Nanobody design against a DUF3168 domain-containing protein from Coriobacteriales

Target, MDAERACVDYLNACCVGAPAYYDVPDPRPSTLVVVERTGGGAGEGPTSRPVLDIQCWAGSRRDAALLAQSVGDALADMPGAVENVAHASVASTFRDRDLESGSPRYHLVCELYANE
Starting nanobody, QVQLVESGGGLVQAGDSLRLSCAASGRTDSINAVAWFRQAPGKEREFVAAIHWIFETPYYADSVRGRFTISKDNAKNTVNLRMNSLKSEDTAIYYCAARGYRRRFGVKEEEGYNYWGQGTQVTVSS

Computed backbone of the complex, before any changes:
Amino acid sequence: MDAERACVDYLNACCVGAPAYYDVPDPRPSTLVVVERTGGGAGEGPTSRPVLDIQCWAGSRRDAALLAQSVGDALADMPGAVENVAHASVASTFRDRDLESGSPRYHLVCELYANE
Amino acid sequence: QVQLVESGGGLVQAGDSLRLSCAASGRTDSINAVAWFRQAPGKEREFVAAIHWIFETPYYADSVRGRFTISKDNAKNTVNLRMNSLKSEDTAIYYCAARGYRRRFGVKEEEGYNYWGQGTQVTVSS
Repeated sequence: MDAERACVDYLNACCVGAPAYYDVPDPRPSTLVVVERTGGGAGEGPTSRPVLDIQCWAGSRRDAALLAQSVGDALADMPGAVENVAHASVASTFRDRDLESGSPRYHLVCELYANE
Repeated sequence: QVQLVESGGGLVQAGDSLRLSCAASGRTDSINAVAWFRQAPGKEREFVAAIHWIFETPYYADSVRGRFTISKDNAKNTVNLRMNSLKSEDTAIYYCAARGYRRRFGVKEEEGYNYWGQGTQVTVSS
């Protein structure tokens, strides 16, 4: 399973508040979700355990936090909505600013358990 | 509970523009998205466009992308659908609908919408 694509497609169907991408478009929208795989190999045995960094960008800290809450709520429903995802959980949440633009963003570190 | 009232339908000629409005009242703080659906005679109801209630992100059916624009007037809690370059295929009853949060259905699926207006007729003549 291509975990990044599956997550992007799912989030875009959910009306979370902003479009989700696995490649950041140029020019970048001010409000967007970026999904990057940061861990979890092909897996051992019949399952894979991808780890995704899901970045919620907005024009203010408050809007980024609201977007992150919406995305987190959608991720909780992913096992019931996406075939081959047996489990999804947000392992951690943290906030930073993009150094180049200064734009606030929240990160959701999401662990998936995907079946073949 | 949320109440939705559509207005702006009517008879127009192909190539014309028309603006539909949907006024929302009641518990509007519970709304995730507002959408327009349409049903042509003898056809299933189909998704047209939706807008996220807070972020105002638009979503469009492929058949209307580039011709229709959905927007929200926050002062009036009103969602507008501007329909340009109308075609005879756009003839339908247009329904405004609202959905709440934490729904398993996608934004384009009518099953995810809890509240529905009465509909407004749009007729596009050649």

Every structure and every binding outcome described here comes from a structure prediction model; none has been measured in a laboratory. Residues are numbered sequentially along each chain shown, not by an antibody scheme.

1. Q: Two residues in the binder's second binding loop, CDR2, are altered together: F55K and Y59N. The first swaps a large aromatic ring for a flexible, positively charged chain; the second swaps another ring for a small polar amide. The model does not place the starting binder on the target with any confidence, so no contacts can be assigned to F55 or Y59. Does the pair help? A: No, the pair is predicted to bind worse. The new version is not placed confidently either, so there are no reliable contacts to explain the drop. Losing two aromatic rings may cost the loop some of its ability to bury itself against a protein surface, but neither change is isolated. The starting design remains the current lead.

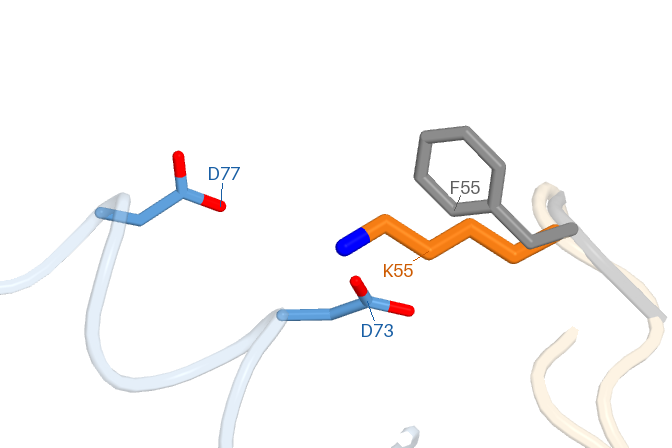
Close-up of F55K with the old binder laid onto the new pose, showing the old side chain in gray, the new one in orange and target residues D73 and D77 in blue. Dashes in these pictures mark polar contacts in a single prediction; the text goes by what most predictions agree on, which may be fewer bonds.

2. Q: Attention moves to the third binding loop, CDR3, with R102S and G106A. One change removes a long positive charge, and the other adds a single methyl group. Both old residues still lack a trustworthy position on the target. What happens to predicted binding? A: It stays about level. The model again finds no dependable placement, so the contacts cannot say whether the two changes are each neutral or offset one another. The starting design is still the lead.

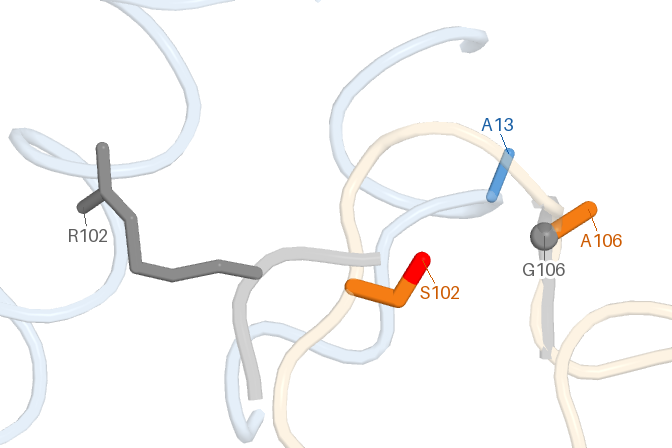
Close-up of R102S and G106A, with the old binder laid onto the new pose and target residue A13 drawn.

3. Q: This round changes both loops of the starting design: T57D in CDR2 and G106R in CDR3. A small polar residue becomes an acid, and a residue with no side chain becomes a long, positively charged one. Neither old residue has a known contact. Is the combination favored? A: Strongly: it is predicted to bind far better, and the binder now has a confident placement. D57 rests against target G17 and A18, in a loop, while the side chain of R106 hydrogen-bonds to the backbone of target A81. Arginine offers reach and hydrogen-bonding groups that glycine lacks, which probably helps, though the two changes are not separated. D57 and R106 are carried forward in the new lead.

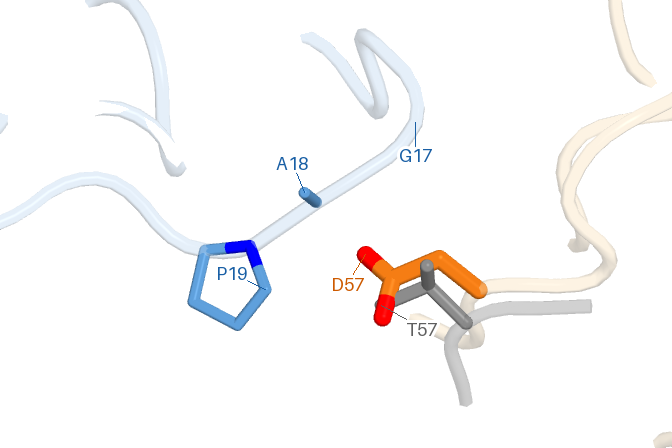
Close-up of T57D, with target residues G17, A18 and P19 drawn.

4. Q: Three changes are made to the current lead: F55Y in CDR2, with R99D and V107A in CDR3. In the lead, F55 packs against target G17, T31, D63, L66 and L67. The side chain of R99 hydrogen-bonds to the backbone of target C14 and C15, and V107 pairs backbone to backbone with A13 while touching C14 and C15. Can the interface absorb all three? A: The calculation disfavors them heavily; predicted binding is far weaker, and the confident placement is gone. R99D reverses a charge where arginine had been making hydrogen bonds, a plausible source of trouble, but the round cannot assign blame among the three. The lead is unchanged.

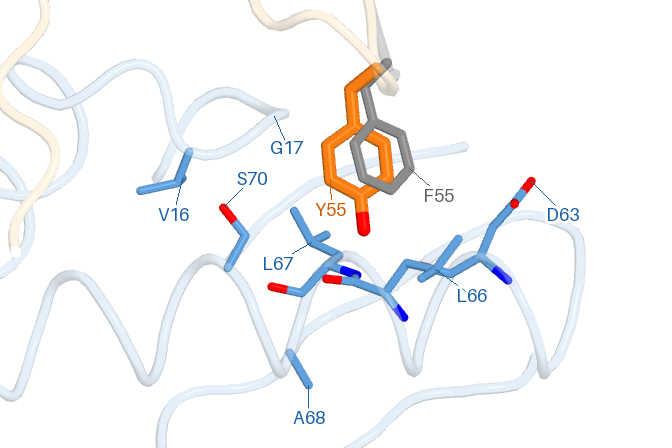
Close-up of F55Y, with the variant laid onto the earlier design's pose and target residues V16, G17, D63, L66, L67, A68 and S70 drawn.

5. Q: What if the lead takes D57M and R102Y? D57 in CDR2 lies against target G17 and A18. R102 in CDR3 forms a salt bridge with target D73, on a helix. A: This version is predicted to bind far worse. M57 still covers G17 and A18 and adds P19, while Y102 keeps touching D73 but has no positive charge to pair with it. Loss of that salt bridge is a likely contributor, although D57M may matter as well. The lead stays.

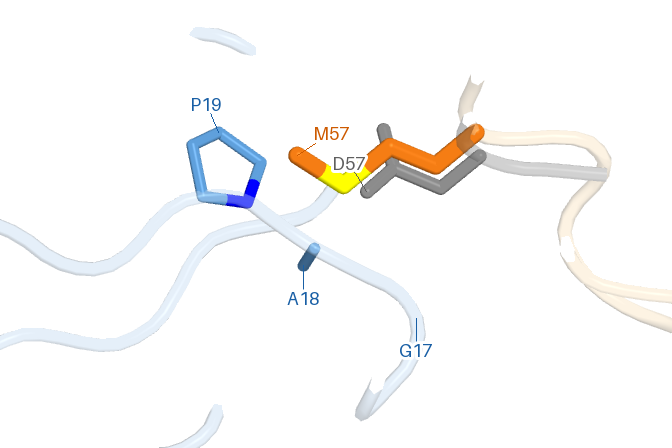
Close-up of D57M, with target residues G17, A18 and P19 drawn.

6. Q: Two CDR3 arginines of the lead are replaced at once, R99W and R102N. R99 bonds through its side chain to the backbone of target C14 and C15, and R102 pairs with the acid D73. Can an aromatic ring and a short amide stand in? A: Predicted binding is far weaker, with no confident placement left for either new residue. Both replacements are uncharged, so the pairing with D73 cannot be rebuilt at 102, which may be part of the loss; the share due to R99W is unknown. The lead holds.

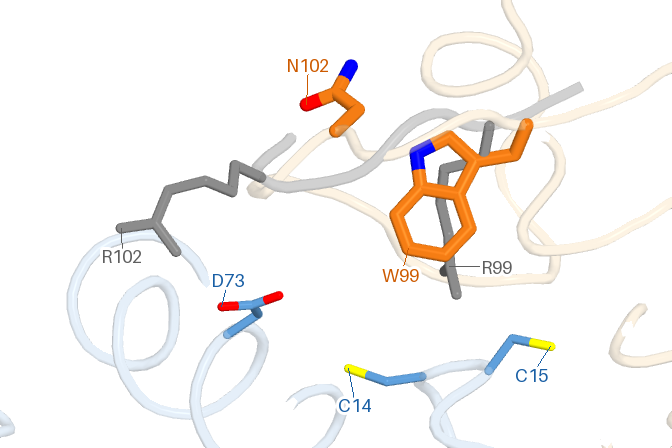
Close-up of R99W and R102N, with target residues C14, C15 and D73 drawn.

7. Q: In CDR2 of the lead, F55W enlarges an aromatic ring and Y59R trades another for a positive charge. F55 packs against target G17, T31, D63, L66 and L67, while Y59 touches A13. Does the target accept them? A: Not according to the model, which predicts far worse binding and loses its confident placement. Tryptophan's extra bulk may not fit where phenylalanine did, but Y59R could equally be responsible. The lead remains as it was.

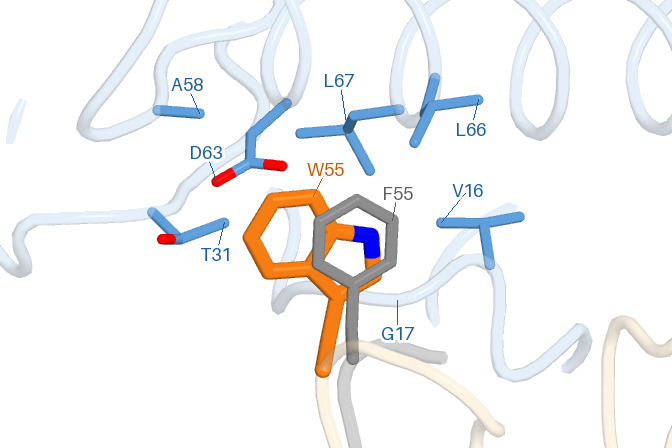
Close-up of F55W, with target residues V16, G17, T31, A58, D63, L66 and L67 drawn.

8. Q: Three neighbors in CDR3 of the lead change together: R106L, V107A and K108Q. R106 hydrogen-bonds to the backbone of target A81, V107 pairs with the backbone of A13 and packs on C14 and C15, and K108 has no steady contact with the target. Is this stretch sensitive? A: Less than might be feared, since predicted binding is about even with the lead. L106 gives up the hydrogen bond but packs on Y10, A13 and A81. A107 keeps the backbone pairing without the packing on C14 and C15, Q108 still touches nothing steadily, and the backbone of F105 gains a hydrogen bond to D77. Greasy contact at 106 may compensate for the lost polar one. The lead is not replaced.

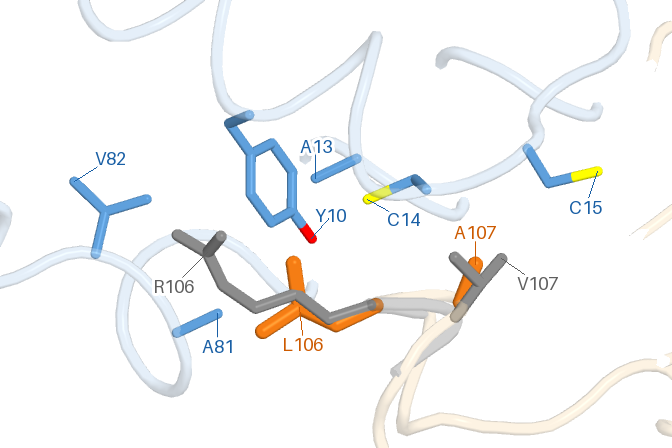
Close-up of R106L and V107A, with target residues Y10, A13, C14, C15, A81 and V82 drawn.

9. Q: The lead now receives H52V and F55Y in CDR2, plus F105M in CDR3. H52 packs on target C15, V16 and G17 and hydrogen-bonds through its side chain to the backbone of V16. F55 packs on G17, T31, D63, L66 and L67, and F105 on C14, D73, A74 and D77. How does the trio fare? A: It is predicted to bind far worse, without a confident placement. Valine cannot supply the side-chain hydrogen bond that histidine made, one probable cost among three changes that remain tangled together. The lead stands.

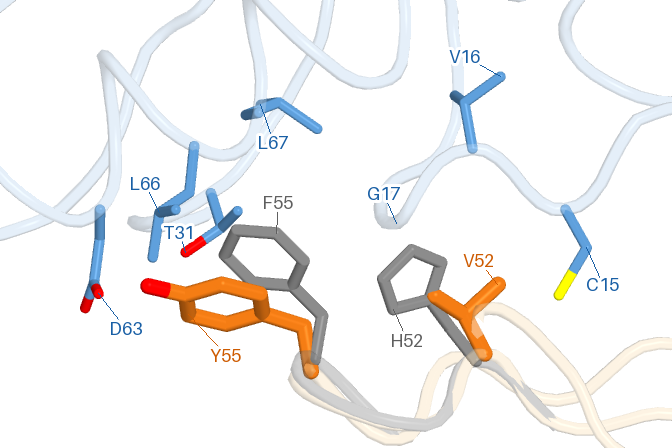
Close-up of F55Y and H52V, with the variant laid onto the earlier design's pose and target residues C15, V16, G17, T31, D63, L66 and L67 drawn.

10. Q: D57M returns, this time beside R106H. In the lead, D57 rests on target G17 and A18, and R106 hydrogen-bonds to the backbone of A81. Does the new partner make methionine acceptable? A: It does not; the calculation disfavors the pair by a wide margin, and neither residue can be placed confidently. Histidine is shorter than arginine and may not reach A81 as well, but the effect of D57M is mixed in. The lead is kept.

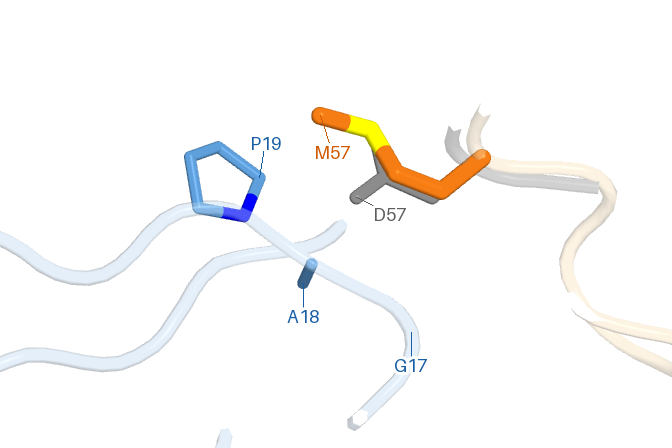
Close-up of D57M, with target residues G17, A18 and P19 drawn.

11. Q: Y59I in CDR2 and V107A in CDR3 are tried on the lead. Y59 touches target A13; V107 pairs with the backbone of A13 and packs on C14 and C15. Both new side chains are smaller. Is anything gained? A: Yes, predicted binding is stronger. I59 packs on C15 instead of A13, and A107 retains its backbone pairing with A13. A compact, greasy isoleucine plausibly suits this small-residue surface, though the benefit belongs to the pair as tested. I59 and A107 join D57 and R106 in the new lead.

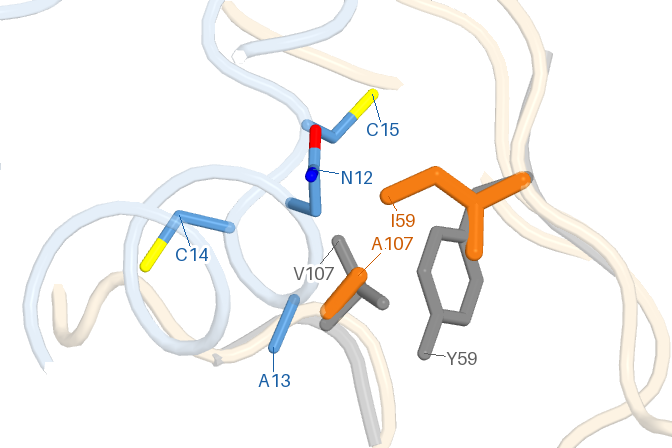
Close-up of V107A and Y59I, with target residues N12, A13, C14 and C15 drawn.

12. Q: Starting from that lead, I59Y restores tyrosine in CDR2, while F105G and E111G put glycines into CDR3. I59 packs on target C15, F105 on C14, D73, A74 and D77, and E111 has no steady contact. What is the result? A: Predicted binding is far weaker, and the confident placement disappears. Glycine has no side chain with which to replace F105's broad packing, a likely factor, but the round does not isolate it. The lead is untouched.

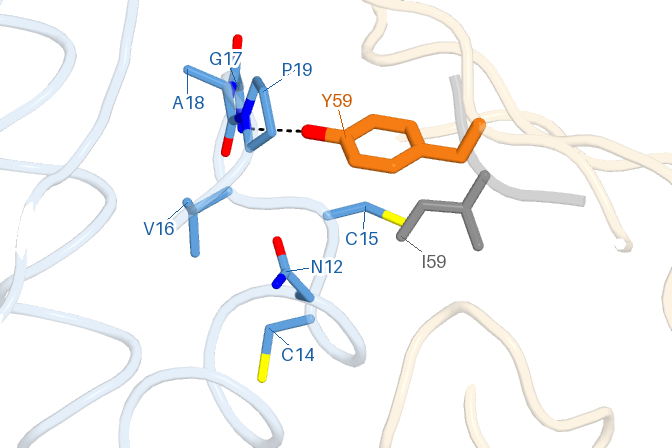
Close-up of I59Y, with target residues N12, C14, C15, V16, G17, A18 and P19 drawn.

13. Q: I59Y appears again, now with D57T in CDR2 and E110P in CDR3. D57 packs on target G17 and A18, I59 on C15, and E110 meets nothing steadily. Does this set preserve the interface? A: Many local contacts survive, yet the set is predicted to bind far worse. T57 packs on G17 and hydrogen-bonds to its backbone, Y59 still packs on C15, and P110 remains without a steady contact. These contacts do not account for so large a drop, and no single change can be blamed. The lead continues.

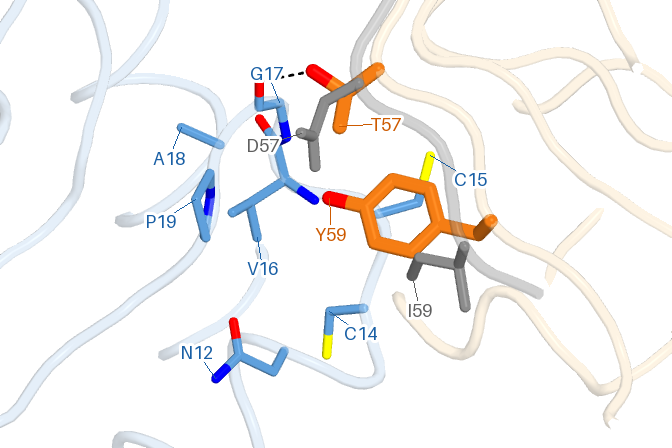
Close-up of I59Y and D57T, with target residues N12, C14, C15, V16, G17, A18 and P19 drawn.

14. Q: I54Y in CDR2 and N114D in CDR3 are added to the lead. Neither I54 nor N114 has a steady target contact. Can a tyrosine at 54 find something to hold? A: It can, but predicted binding stays about the same. Y54 hydrogen-bonds to target R62 and D63 and packs on D63 and L66, on a helix; D114 still makes no steady contact. Why the added contacts bring no overall gain is not evident from the model. The lead does not change.

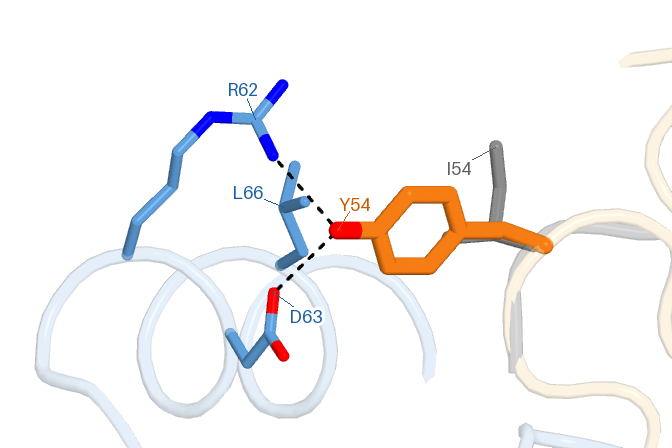
Close-up of I54Y, with target residues R62, D63 and L66 drawn.

15. Q: The same I54Y is tested with different company, K108S and E111G in CDR3. I54, K108 and E111 all lack steady contacts in the lead. Does the setting matter? A: This combination is favored by the calculation, with better predicted binding. Y54 makes the same contacts with R62, D63 and L66, while S108 and G111 still touch nothing steadily. Elsewhere, I59 also packs on A13, and the backbone of F105 hydrogen-bonds to D77. The two CDR3 changes may act indirectly, but that is unproven. Y54, S108 and G111 enter the new lead.

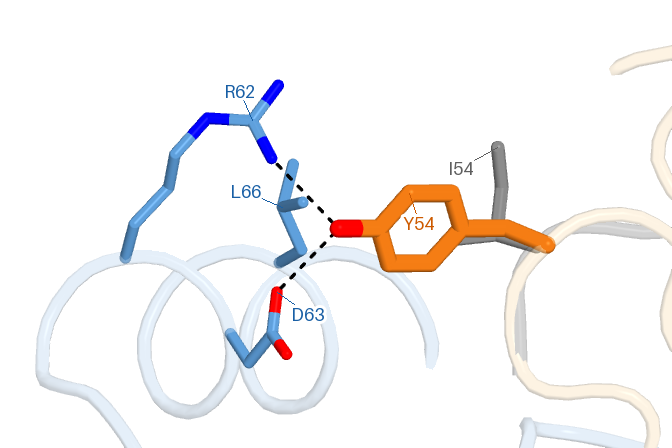
Close-up of I54Y, with target residues R62, D63 and L66 drawn.

16. Q: The lead is given D57F and R106T. D57 packs on target G17 and A18; R106 packs on Y10 and A81 and hydrogen-bonds to the backbone of A81. Would a large ring and a short polar residue serve as well? A: The pair is predicted to bind worse. F57 covers G17, A18 and P19, but T106 reaches only A13, and packing by I59 on A13 and by F105 on C14 and D73 is lost. Threonine's shorter side chain probably explains the missing hold on Y10 and A81; D57F's own effect is unclear. The lead survives.

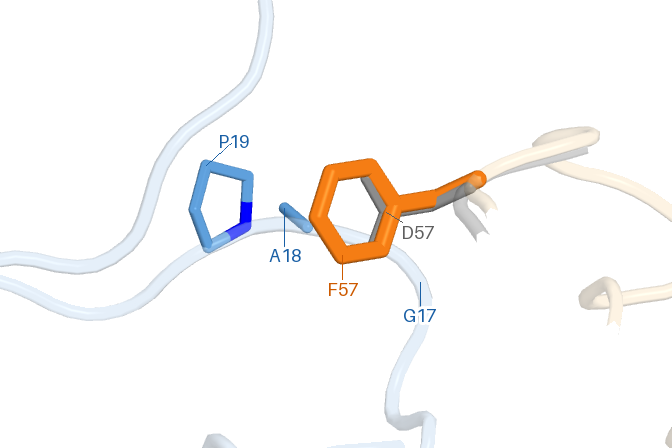
Close-up of D57F, with target residues G17, A18 and P19 drawn.

17. Q: Finally for the pair of positions 54 and 106, Y54N and R106K are combined. Y54 hydrogen-bonds to target R62 and D63 and packs on D63 and L66, while R106 holds Y10 and A81. Which matters more, the ring or the exact positive residue? A: Together they are predicted to bind far worse. K106 keeps the contacts R106 had, whereas N54 has no steady contact, and the side chain of D57 gains a hydrogen bond to the backbone of A18. Suspicion therefore falls on the lost tyrosine ring, without proof. The lead is retained.

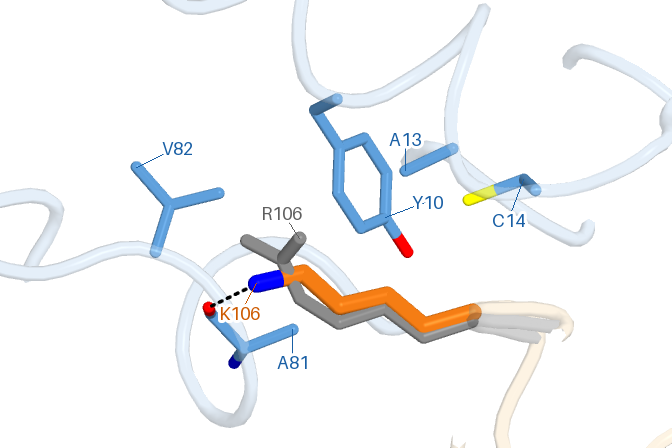
Close-up of R106K, with target residues Y10, A13, C14, A81 and V82 drawn.

The best design overall is the lead from round 15. It carries I54Y, T57D, Y59I, G106R, V107A, K108S and E111G, and is predicted to bind far better than the starting nanobody, with a confident interface.

Best design, QVQLVESGGGLVQAGDSLRLSCAASGRTDSINAVAWFRQAPGKEREFVAAIHWYFEDPIYADSVRGRFTISKDNAKNTVNLRMNSLKSEDTAIYYCAARGYRRRFRASEEGGYNYWGQGTQVTVSS

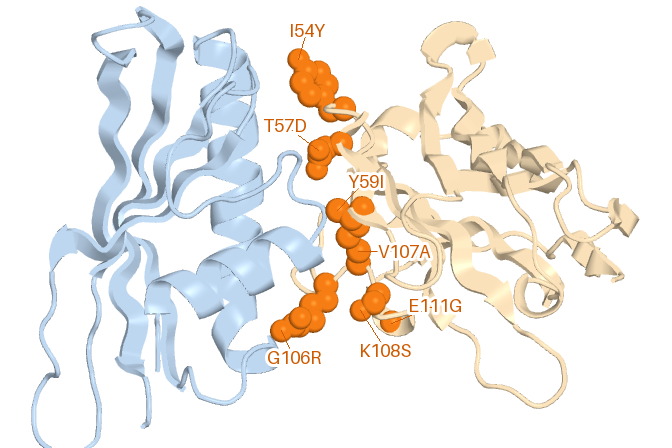
The whole final complex, with the target in pale blue, the binder in pale orange and the side chains that differ from the start as orange spheres.

Q: What does this target want from a binder? A: The predictions favor a CDR2 that lies along the loop from C15 to A18 and the nearby helix, and a CDR3 that reaches the helices around A13 and D73 to A81. At 55, phenylalanine is the safest choice: lysine, tyrosine and tryptophan all appear in losing combinations. H52 and F105 add packing, and replacing either has only been tried in losing company. At 57, aspartate is favored over methionine, threonine and phenylalanine in the sets tested, though its contacts do not show why. Isoleucine at 59 and tyrosine at 54 look useful, the latter depending on its companions.

In CDR3, R99 is worth keeping for its side-chain bonds to the backbone of C14 and C15. R102 can pair with D73, but the final model does not show that contact, so its value is less certain. Position 106 favors a side chain long enough to reach Y10 and A81; arginine serves, and leucine held level in one combination. Alanine is tolerated at 107, where the backbone pairing with A13 persists. The predictions advise against reversing the charge at 99, stripping the ring from 105, or crediting any one change with a gain that was only seen in combination.